Biochemist: What are we starting from, and how does it sit? The target is the bacterial UPF0235 protein Thena_0803: MDYKIELKVTPNAKKESIEIKDGKIYCKVSAPPEDGKANRRVIELISEFFDCKRKDVEIFSGEKSKNKILLIKSENIFKKIKGWEQ
The starting nanobody, numbered sequentially along its chain, is: EVQLAESGGGLVEPGGSLRLSCAASGRISSALFMGWGRQAPGKQRELVATIFLGGTIMYVDSVKGRFTISRDNAKNTVYLQMNSLKPEDTAVYYCNALYLRGLKGLRRSWGQGTQVTVSS

Backbone model:
Amino acid sequence: MDYKIELKVTPNAKKESIEIKDGKIYCKVSAPPEDGKANRRVIELISEFFDCKRKDVEIFSGEKSKNKILLIKSENIFKKIKGWEQ
Amino acid sequence: EVQLAESGGGLVEPGGSLRLSCAASGRISSALFMGWGRQAPGKQRELVATIFLGGTIMYVDSVKGRFTISRDNAKNTVYLQMNSLKPEDTAVYYCNALYLRGLKGLRRSWGQGTQVTVSS
Repeated sequence: MDYKIELKVTPNAKKESIEIKDGKIYCKVSAPPEDGKANRRVIELISEFFDCKRKDVEIFSGEKSKNKILLIKSENIFKKIKGWEQ
Repeated sequence: EVQLAESGGGLVEPGGSLRLSCAASGRISSALFMGWGRQAPGKQRELVATIFLGGTIMYVDSVKGRFTISRDNAKNTVYLQMNSLKPEDTAVYYCNALYLRGLKGLRRSWGQGTQVTVSS
């Protein structure tokens, strides 16, 4: 099962955070934007957030943009949802 | 932190319709998933419908085409429109929200439940 999520990335943040507003995730990372560093940190945080593997998280669009769409390809998210219903 | 209040349950004839509402208070803007589960007497609670951040929707197969989940962000409310109701849909329906507090992890809130009874 695949999920697309809209994301706004702020690189070089003093404090990392994840916030949700209006159906969009706002992700602050301490990593700089150069050489894909911020993108890699975003993937790390999002995979930890959804408790899935990094390979299950891809940038669907906006690789060089602060406004991204990520694709999360993991049945683990579905299992997590079911497990948390109890 | 997040508190959920269900309403809209009741007694309805087979083939009828009900609309459940779940009003959220607190920090609902951080909700990752909002949804509905149900528990029939003597059975385990089952997922019914979930709306994910960004609009992705999941239904259990037994309700596909009959139930519709929706969300009104301005009112912090999630709805479950239940059509073509069957006796097998009889259960207590629980609203739930899965939300995040920063990087500290996921947290879940449940409502108190609202009874839906489908009977002739």

Structural biologist: It has no reliably predicted position on the target. All structures and binding effects here are computed, and none is measured.

Biochemist: What happens with F to H at position 33 in the nanobody's CDR1, plus L to I at position 100 in CDR3?

Structural biologist: The pair is predicted to be neutral, and the placement stays uncertain. We keep the starting design.

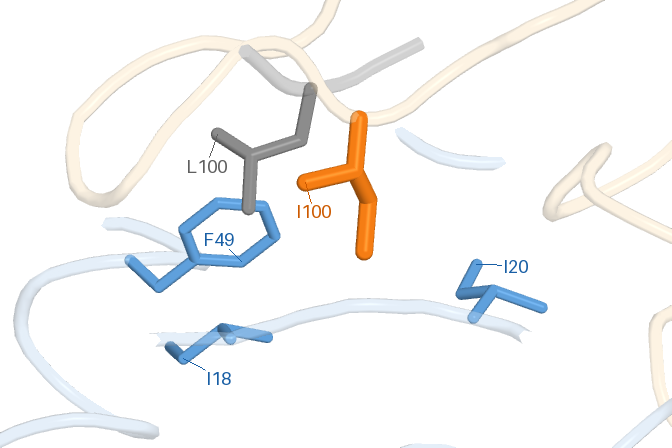
L to I at position 100 with target I18, I20 and F49; close-ups show old side chains in gray, new ones in orange and target residues in blue. Here and below, any dashes link polar atoms that lie close in one sampled model; the description keeps to bonds found in a majority of the models.

Biochemist: And S to K at position 29 in CDR1, with G to T at position 54 in CDR2?

Structural biologist: That scores below the start and is dropped. Without a trustworthy pose, contacts cannot explain why.

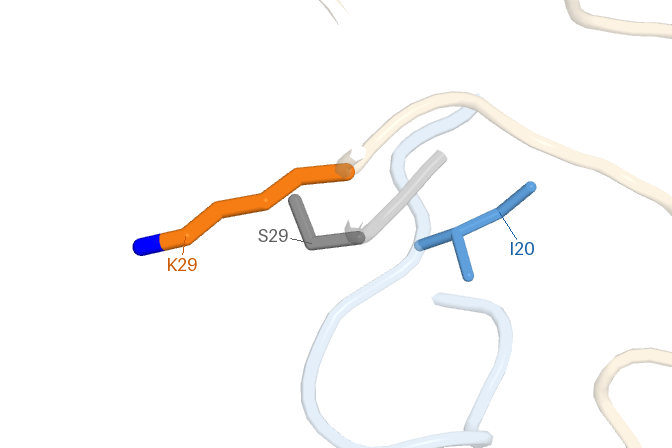
S to K at position 29, with target I20.

Biochemist: What about G to R at position 102, in CDR3?

Structural biologist: The predicted effect is negative. A bulky cation replaces flexible glycine, but the docking is still unresolved, so the cause is unclear.

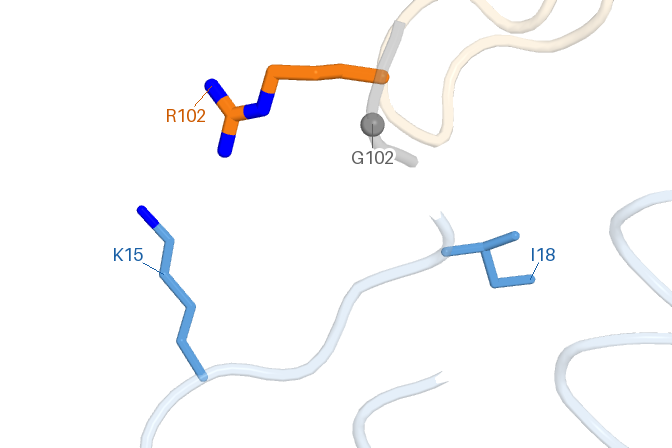
G to R at position 102, with target K15 and I18.

Biochemist: Suppose CDR3 takes N to S at position 96 and R to F at position 108?

Structural biologist: Together they are predicted to be deleterious, again with no dependable interface to interpret. The start remains the current lead.

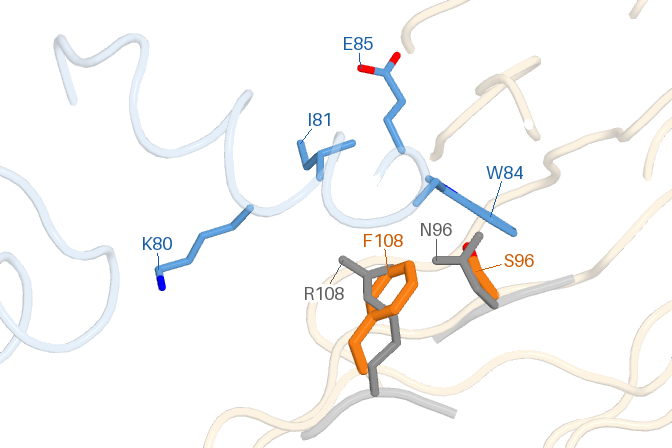
R to F at position 108 and N to S at position 96, with target K80, I81, W84 and E85.

Biochemist: How does G to N at position 54 fare?

Structural biologist: It is predicted to be beneficial and becomes the current lead. A credible pose appears, with N54 resting against target Y3 and hydrogen-bonding to the backbone of target K4. Its amide may help anchor CDR2 to that strand.

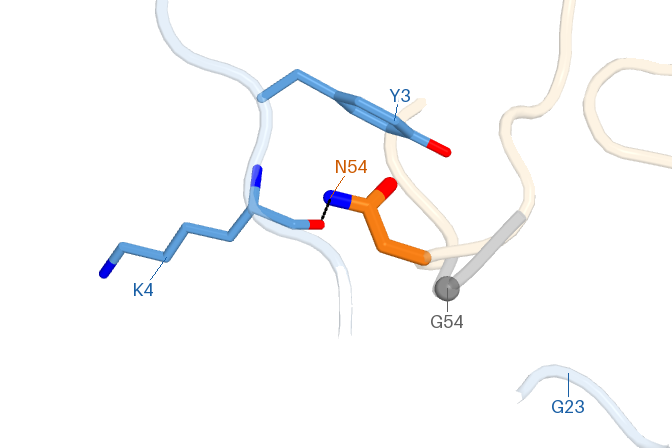
G to N at position 54, with target Y3, K4 and G23.

Biochemist: Now M to V at position 34 in CDR1, and L to F at position 53 in CDR2?

Structural biologist: This scores above the current lead, and both carry forward. Position 34 has no persistent target contact either way. L53 touched target I20, G23 and I25; F53 keeps those and adds I5 and F50, though a backbone hydrogen bond to Y3 goes. The larger ring plausibly fills this hydrophobic patch better, but its effect is not isolated. Binder S29 also switches its hydrogen bonding from target G23 to D22.

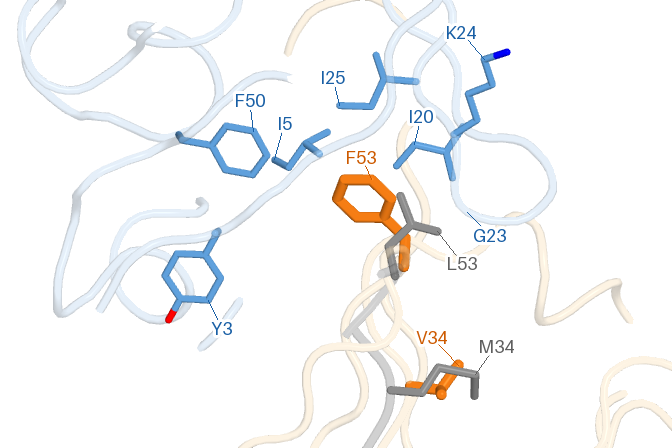
L to F at position 53 and M to V at position 34, with target I5, I20, I25 and F50.

Biochemist: What does F to D at position 52, also in CDR2, do?

Structural biologist: It is predicted to be damaging, so F52 stays. The ring lay against target I77, F78 and W84, whereas aspartate only hydrogen-bonds to Y3. That bond probably cannot repay the lost packing and the cost of a charge beside nonpolar residues.

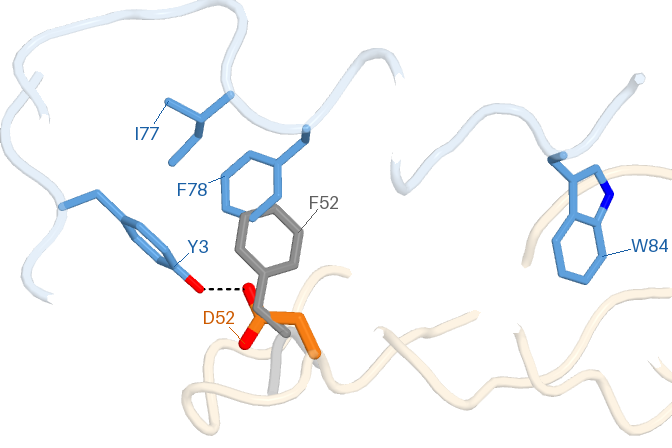
F to D at position 52, with target Y3, I77, F78 and W84.

Biochemist: And F to S at position 33, with K to R at position 104 in CDR3?

Structural biologist: This design is expected to be a stronger binder and takes over. F33 leaned on target I81 and W84, while serine just grazes E85. K104 had no stable partner, but R104 forms a salt bridge with target E48. The nanobody repositions, bringing its L32 onto target W84. Reduced bulk, the charge pair, or both could be responsible.

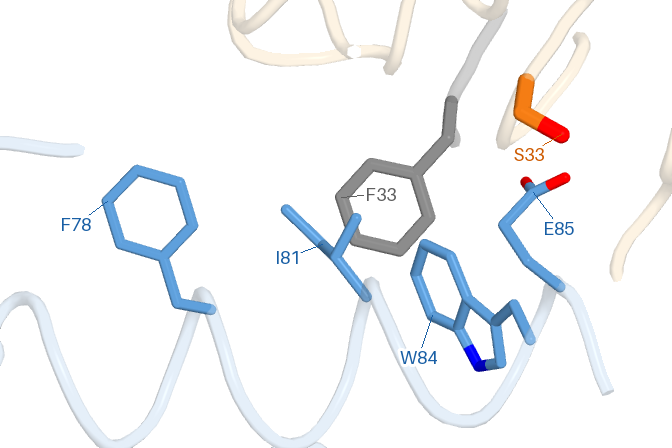
F to S at position 33, with target F78, I81, W84 and E85.

Biochemist: How about L to V at position 32 in CDR1, plus N to D at position 54?

Structural biologist: The predicted effect is negative, and neither is kept. The shorter V32 holds target I20 and gains I81, but loses F49 and W84. D54 stays against target Y3 and adds a hydrogen bond to it. As the pose moves, binder F53 and L98 also leave target W84. Thinner hydrophobic packing may be the cost, though the new charge could contribute.

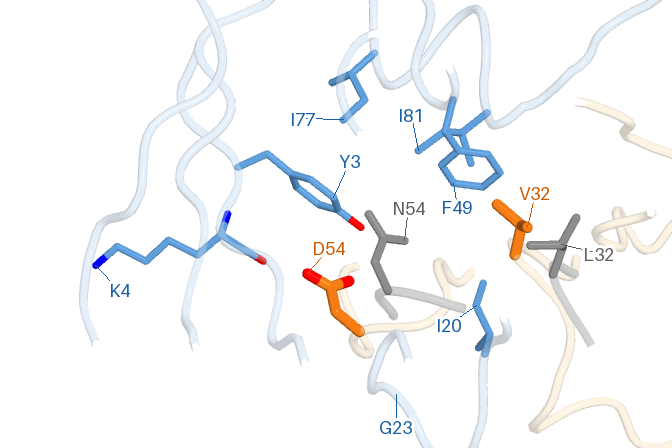
L to V at position 32 and N to D at position 54, with target Y3, K4, I20, F49 and I81.

Biochemist: What follows from F to L at position 52?

Structural biologist: Leucine is predicted to be advantageous and joins the current lead. By this point F52 was touching target I81, W84 and E85. The nanobody resettles with L52 against target Y3, I77 and F78, and its framework L47 against target I81 and K82. A compact nonpolar side chain seems to fit here better than a ring or a charge.

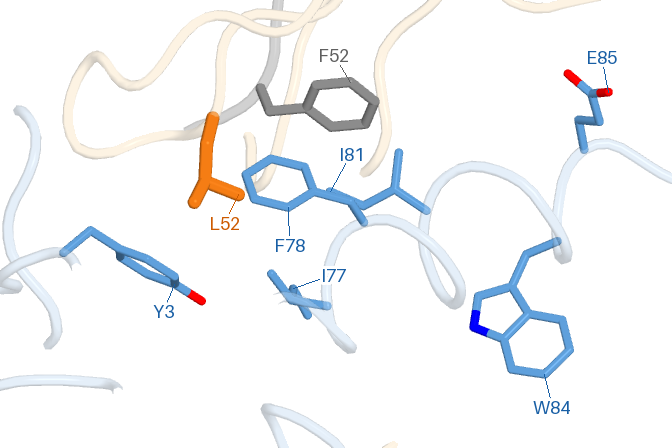
F to L at position 52, with target Y3, I77, F78, I81, W84 and E85.

Biochemist: Take S to H at position 29 with F to I at position 53. What then?

Structural biologist: That scores far below the current lead and is discarded. H29 gives up serine's hydrogen bonds to target D22, making a backbone bond to G23 instead. I53 retains target I20 and G23 but loses I5, I25 and F50, and binder L52 slips off target I77 and F78. Either replacement could be loosening the interface.

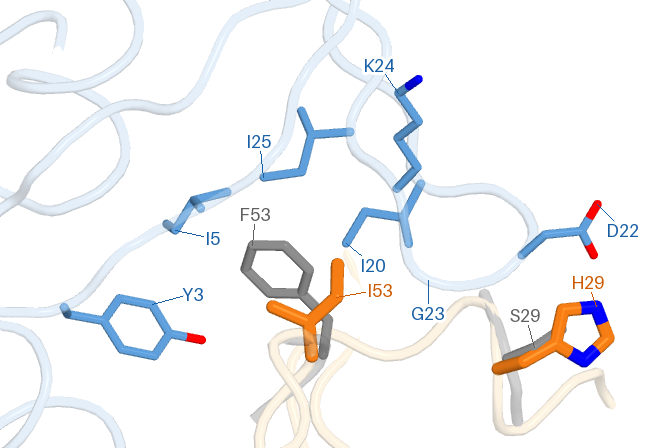
F to I at position 53 and S to H at position 29, with target I5, I20, D22, G23 and I25.

Biochemist: And S to V at position 30 in CDR1, with F to L at position 53?

Structural biologist: We expect a much weaker binder, so neither stays. V30 packs against target I20, which serine only brushed, but L53 misses I5, I25 and F50. In the altered pose, binder S29 loses its bonds to target D22. Both pairs that shrink position 53 lose the same contacts there, which suggests the ring's reach matters.

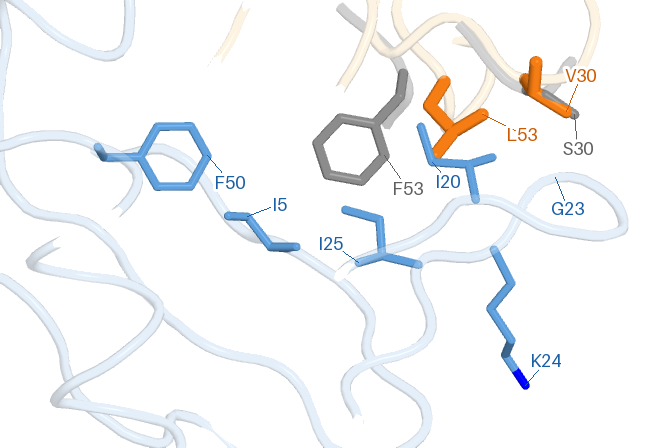
F to L at position 53 and S to V at position 30, with target I5, I20, I25 and F50.

Biochemist: In CDR3, what of G to M at position 105 and L to F at position 106?

Structural biologist: They are predicted to be beneficial and are adopted. Position 105 makes no lasting target contact before or after. F106 keeps leucine's contact with target K80 and trades W84 for F49, while binder M58 reaches target E75. Aromatic packing or a change in loop shape might help, but this step cannot separate them.

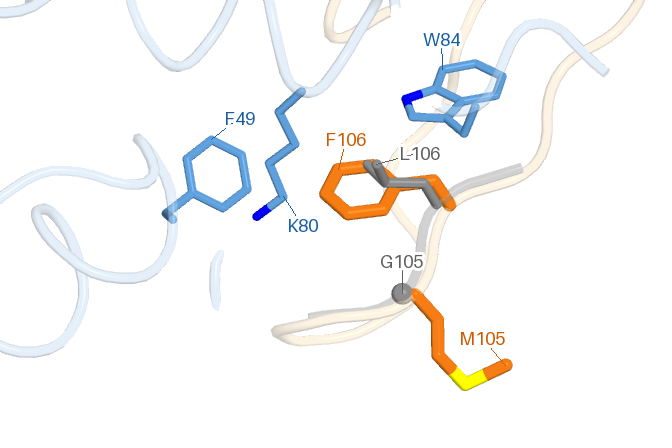
L to F at position 106 and G to M at position 105, with target F49, K80 and W84.

Biochemist: What about L to Y at position 52?

Structural biologist: Tyrosine scores below leucine, which stays. Y52 touches target F78 and I81 but loses Y3 and I77. Binder N54 also loses its bond to the backbone of target K4, and binder T56 leaves target M1. The bulkier ring probably pushes CDR2 out of place.

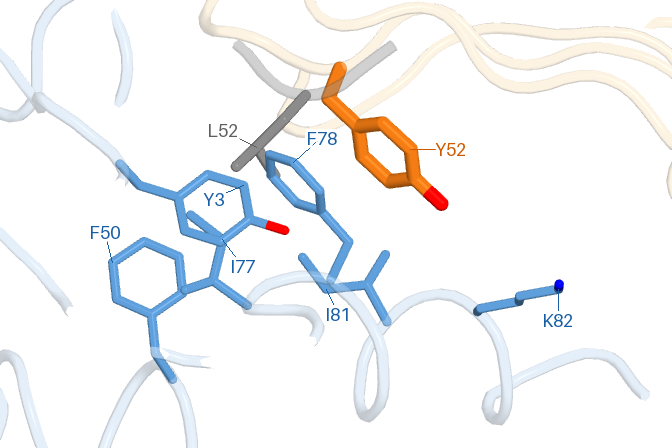
L to Y at position 52, with target Y3, I77, F78 and I81.

Biochemist: And S to T at position 29?

Structural biologist: It is predicted to be tolerated, with no clear gain, so the current lead stands. Threonine preserves the hydroxyl and the bonds to target D22, adding a backbone bond to G23. Binder R108 gains a bond to the backbone of target W84, while binder F106 leaves target K80. These shifts may offset each other.

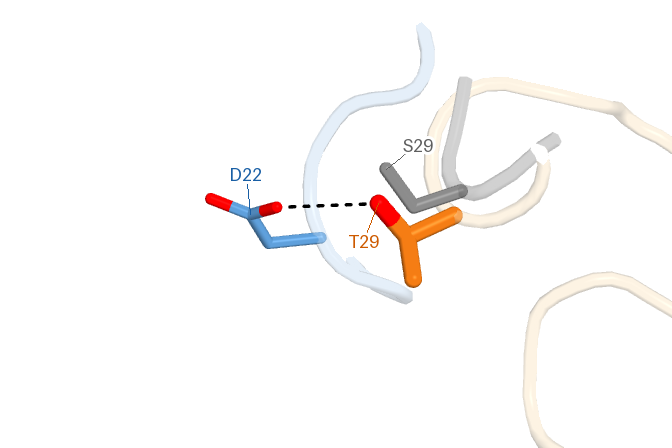
S to T at position 29, with target D22.

Biochemist: What if that replacement comes with R to K at position 27 in CDR1 and F to V at position 106?

Structural biologist: The predicted effect is positive, and all three carry forward. K27 keeps arginine's salt bridge to target D22, and T29 now bonds only through its backbone, to target D22 and G23. Position 106 moves from target F49 and K80 to W84 and Q86, and binder L32 regains target W84. Since T29 alone was neutral, the gain probably involves the other replacements.

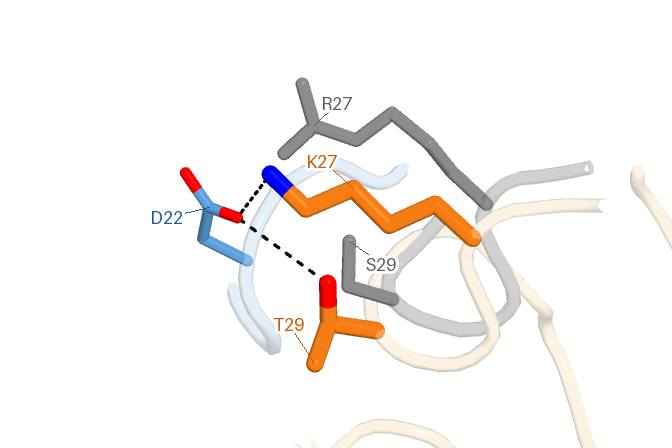
S to T at position 29 and R to K at position 27, with target D22.

Biochemist: How does L to F at position 32 do?

Structural biologist: It is predicted to be strongly deleterious and is rejected. Leucine spanned target I20, F49, I81 and W84; phenylalanine picks up F50 but loses F49 and W84. Binder L52 comes off target I77 and F78, and binder T29 loses its bond to target G23. The ring seems too large, disturbing both loops.

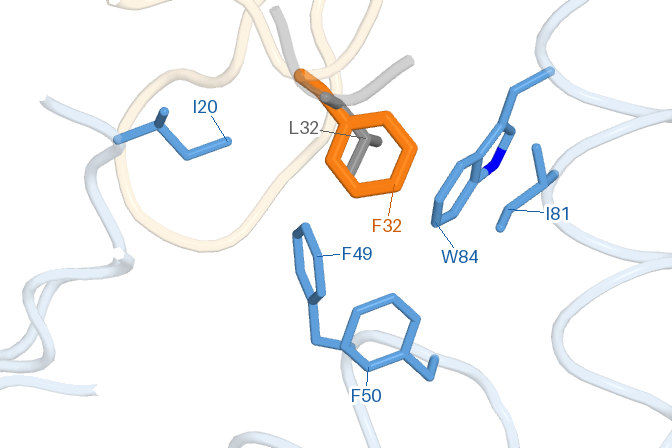
L to F at position 32, with target I20, F49, F50, I81 and W84.

Biochemist: Which design is best overall?

Structural biologist: The current lead, which scores far above the start and has a confidently predicted interface: EVQLAESGGGLVEPGGSLRLSCAASGKITSALSVGWGRQAPGKQRELVATILFNGTIMYVDSVKGRFTISRDNAKNTVYLQMNSLKPEDTAVYYCNALYLRGLRMVRRSWGQGTQVTVSS

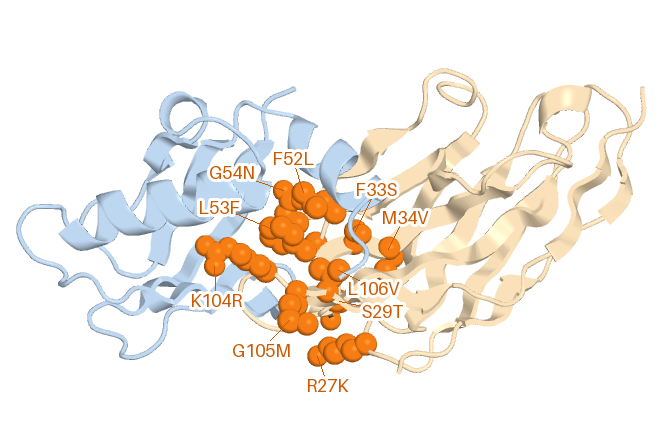
The final complex, with the target pale blue, the nanobody pale orange and side chains that differ from the start as orange spheres.

Biochemist: So what does this target want from a binder?

Structural biologist: The predictions favor closely fitted hydrophobic side chains at the center. Position 53 appears to need an aromatic ring reaching target I5, I20, I25 and F50. Leucine suits position 52, against target Y3, I77 and F78, and position 32, among target I20, F49, I81 and W84.

Around that core, they favor an amide at position 54 for the backbone of target K4, serine or threonine at 29 beside target D22, and positive charges at 27 and 104 for target D22 and E48. They disfavor rings at 32 and 52 and aspartate at 52. Shrinking 32 or 53 also looks costly, though that evidence comes only from paired replacements.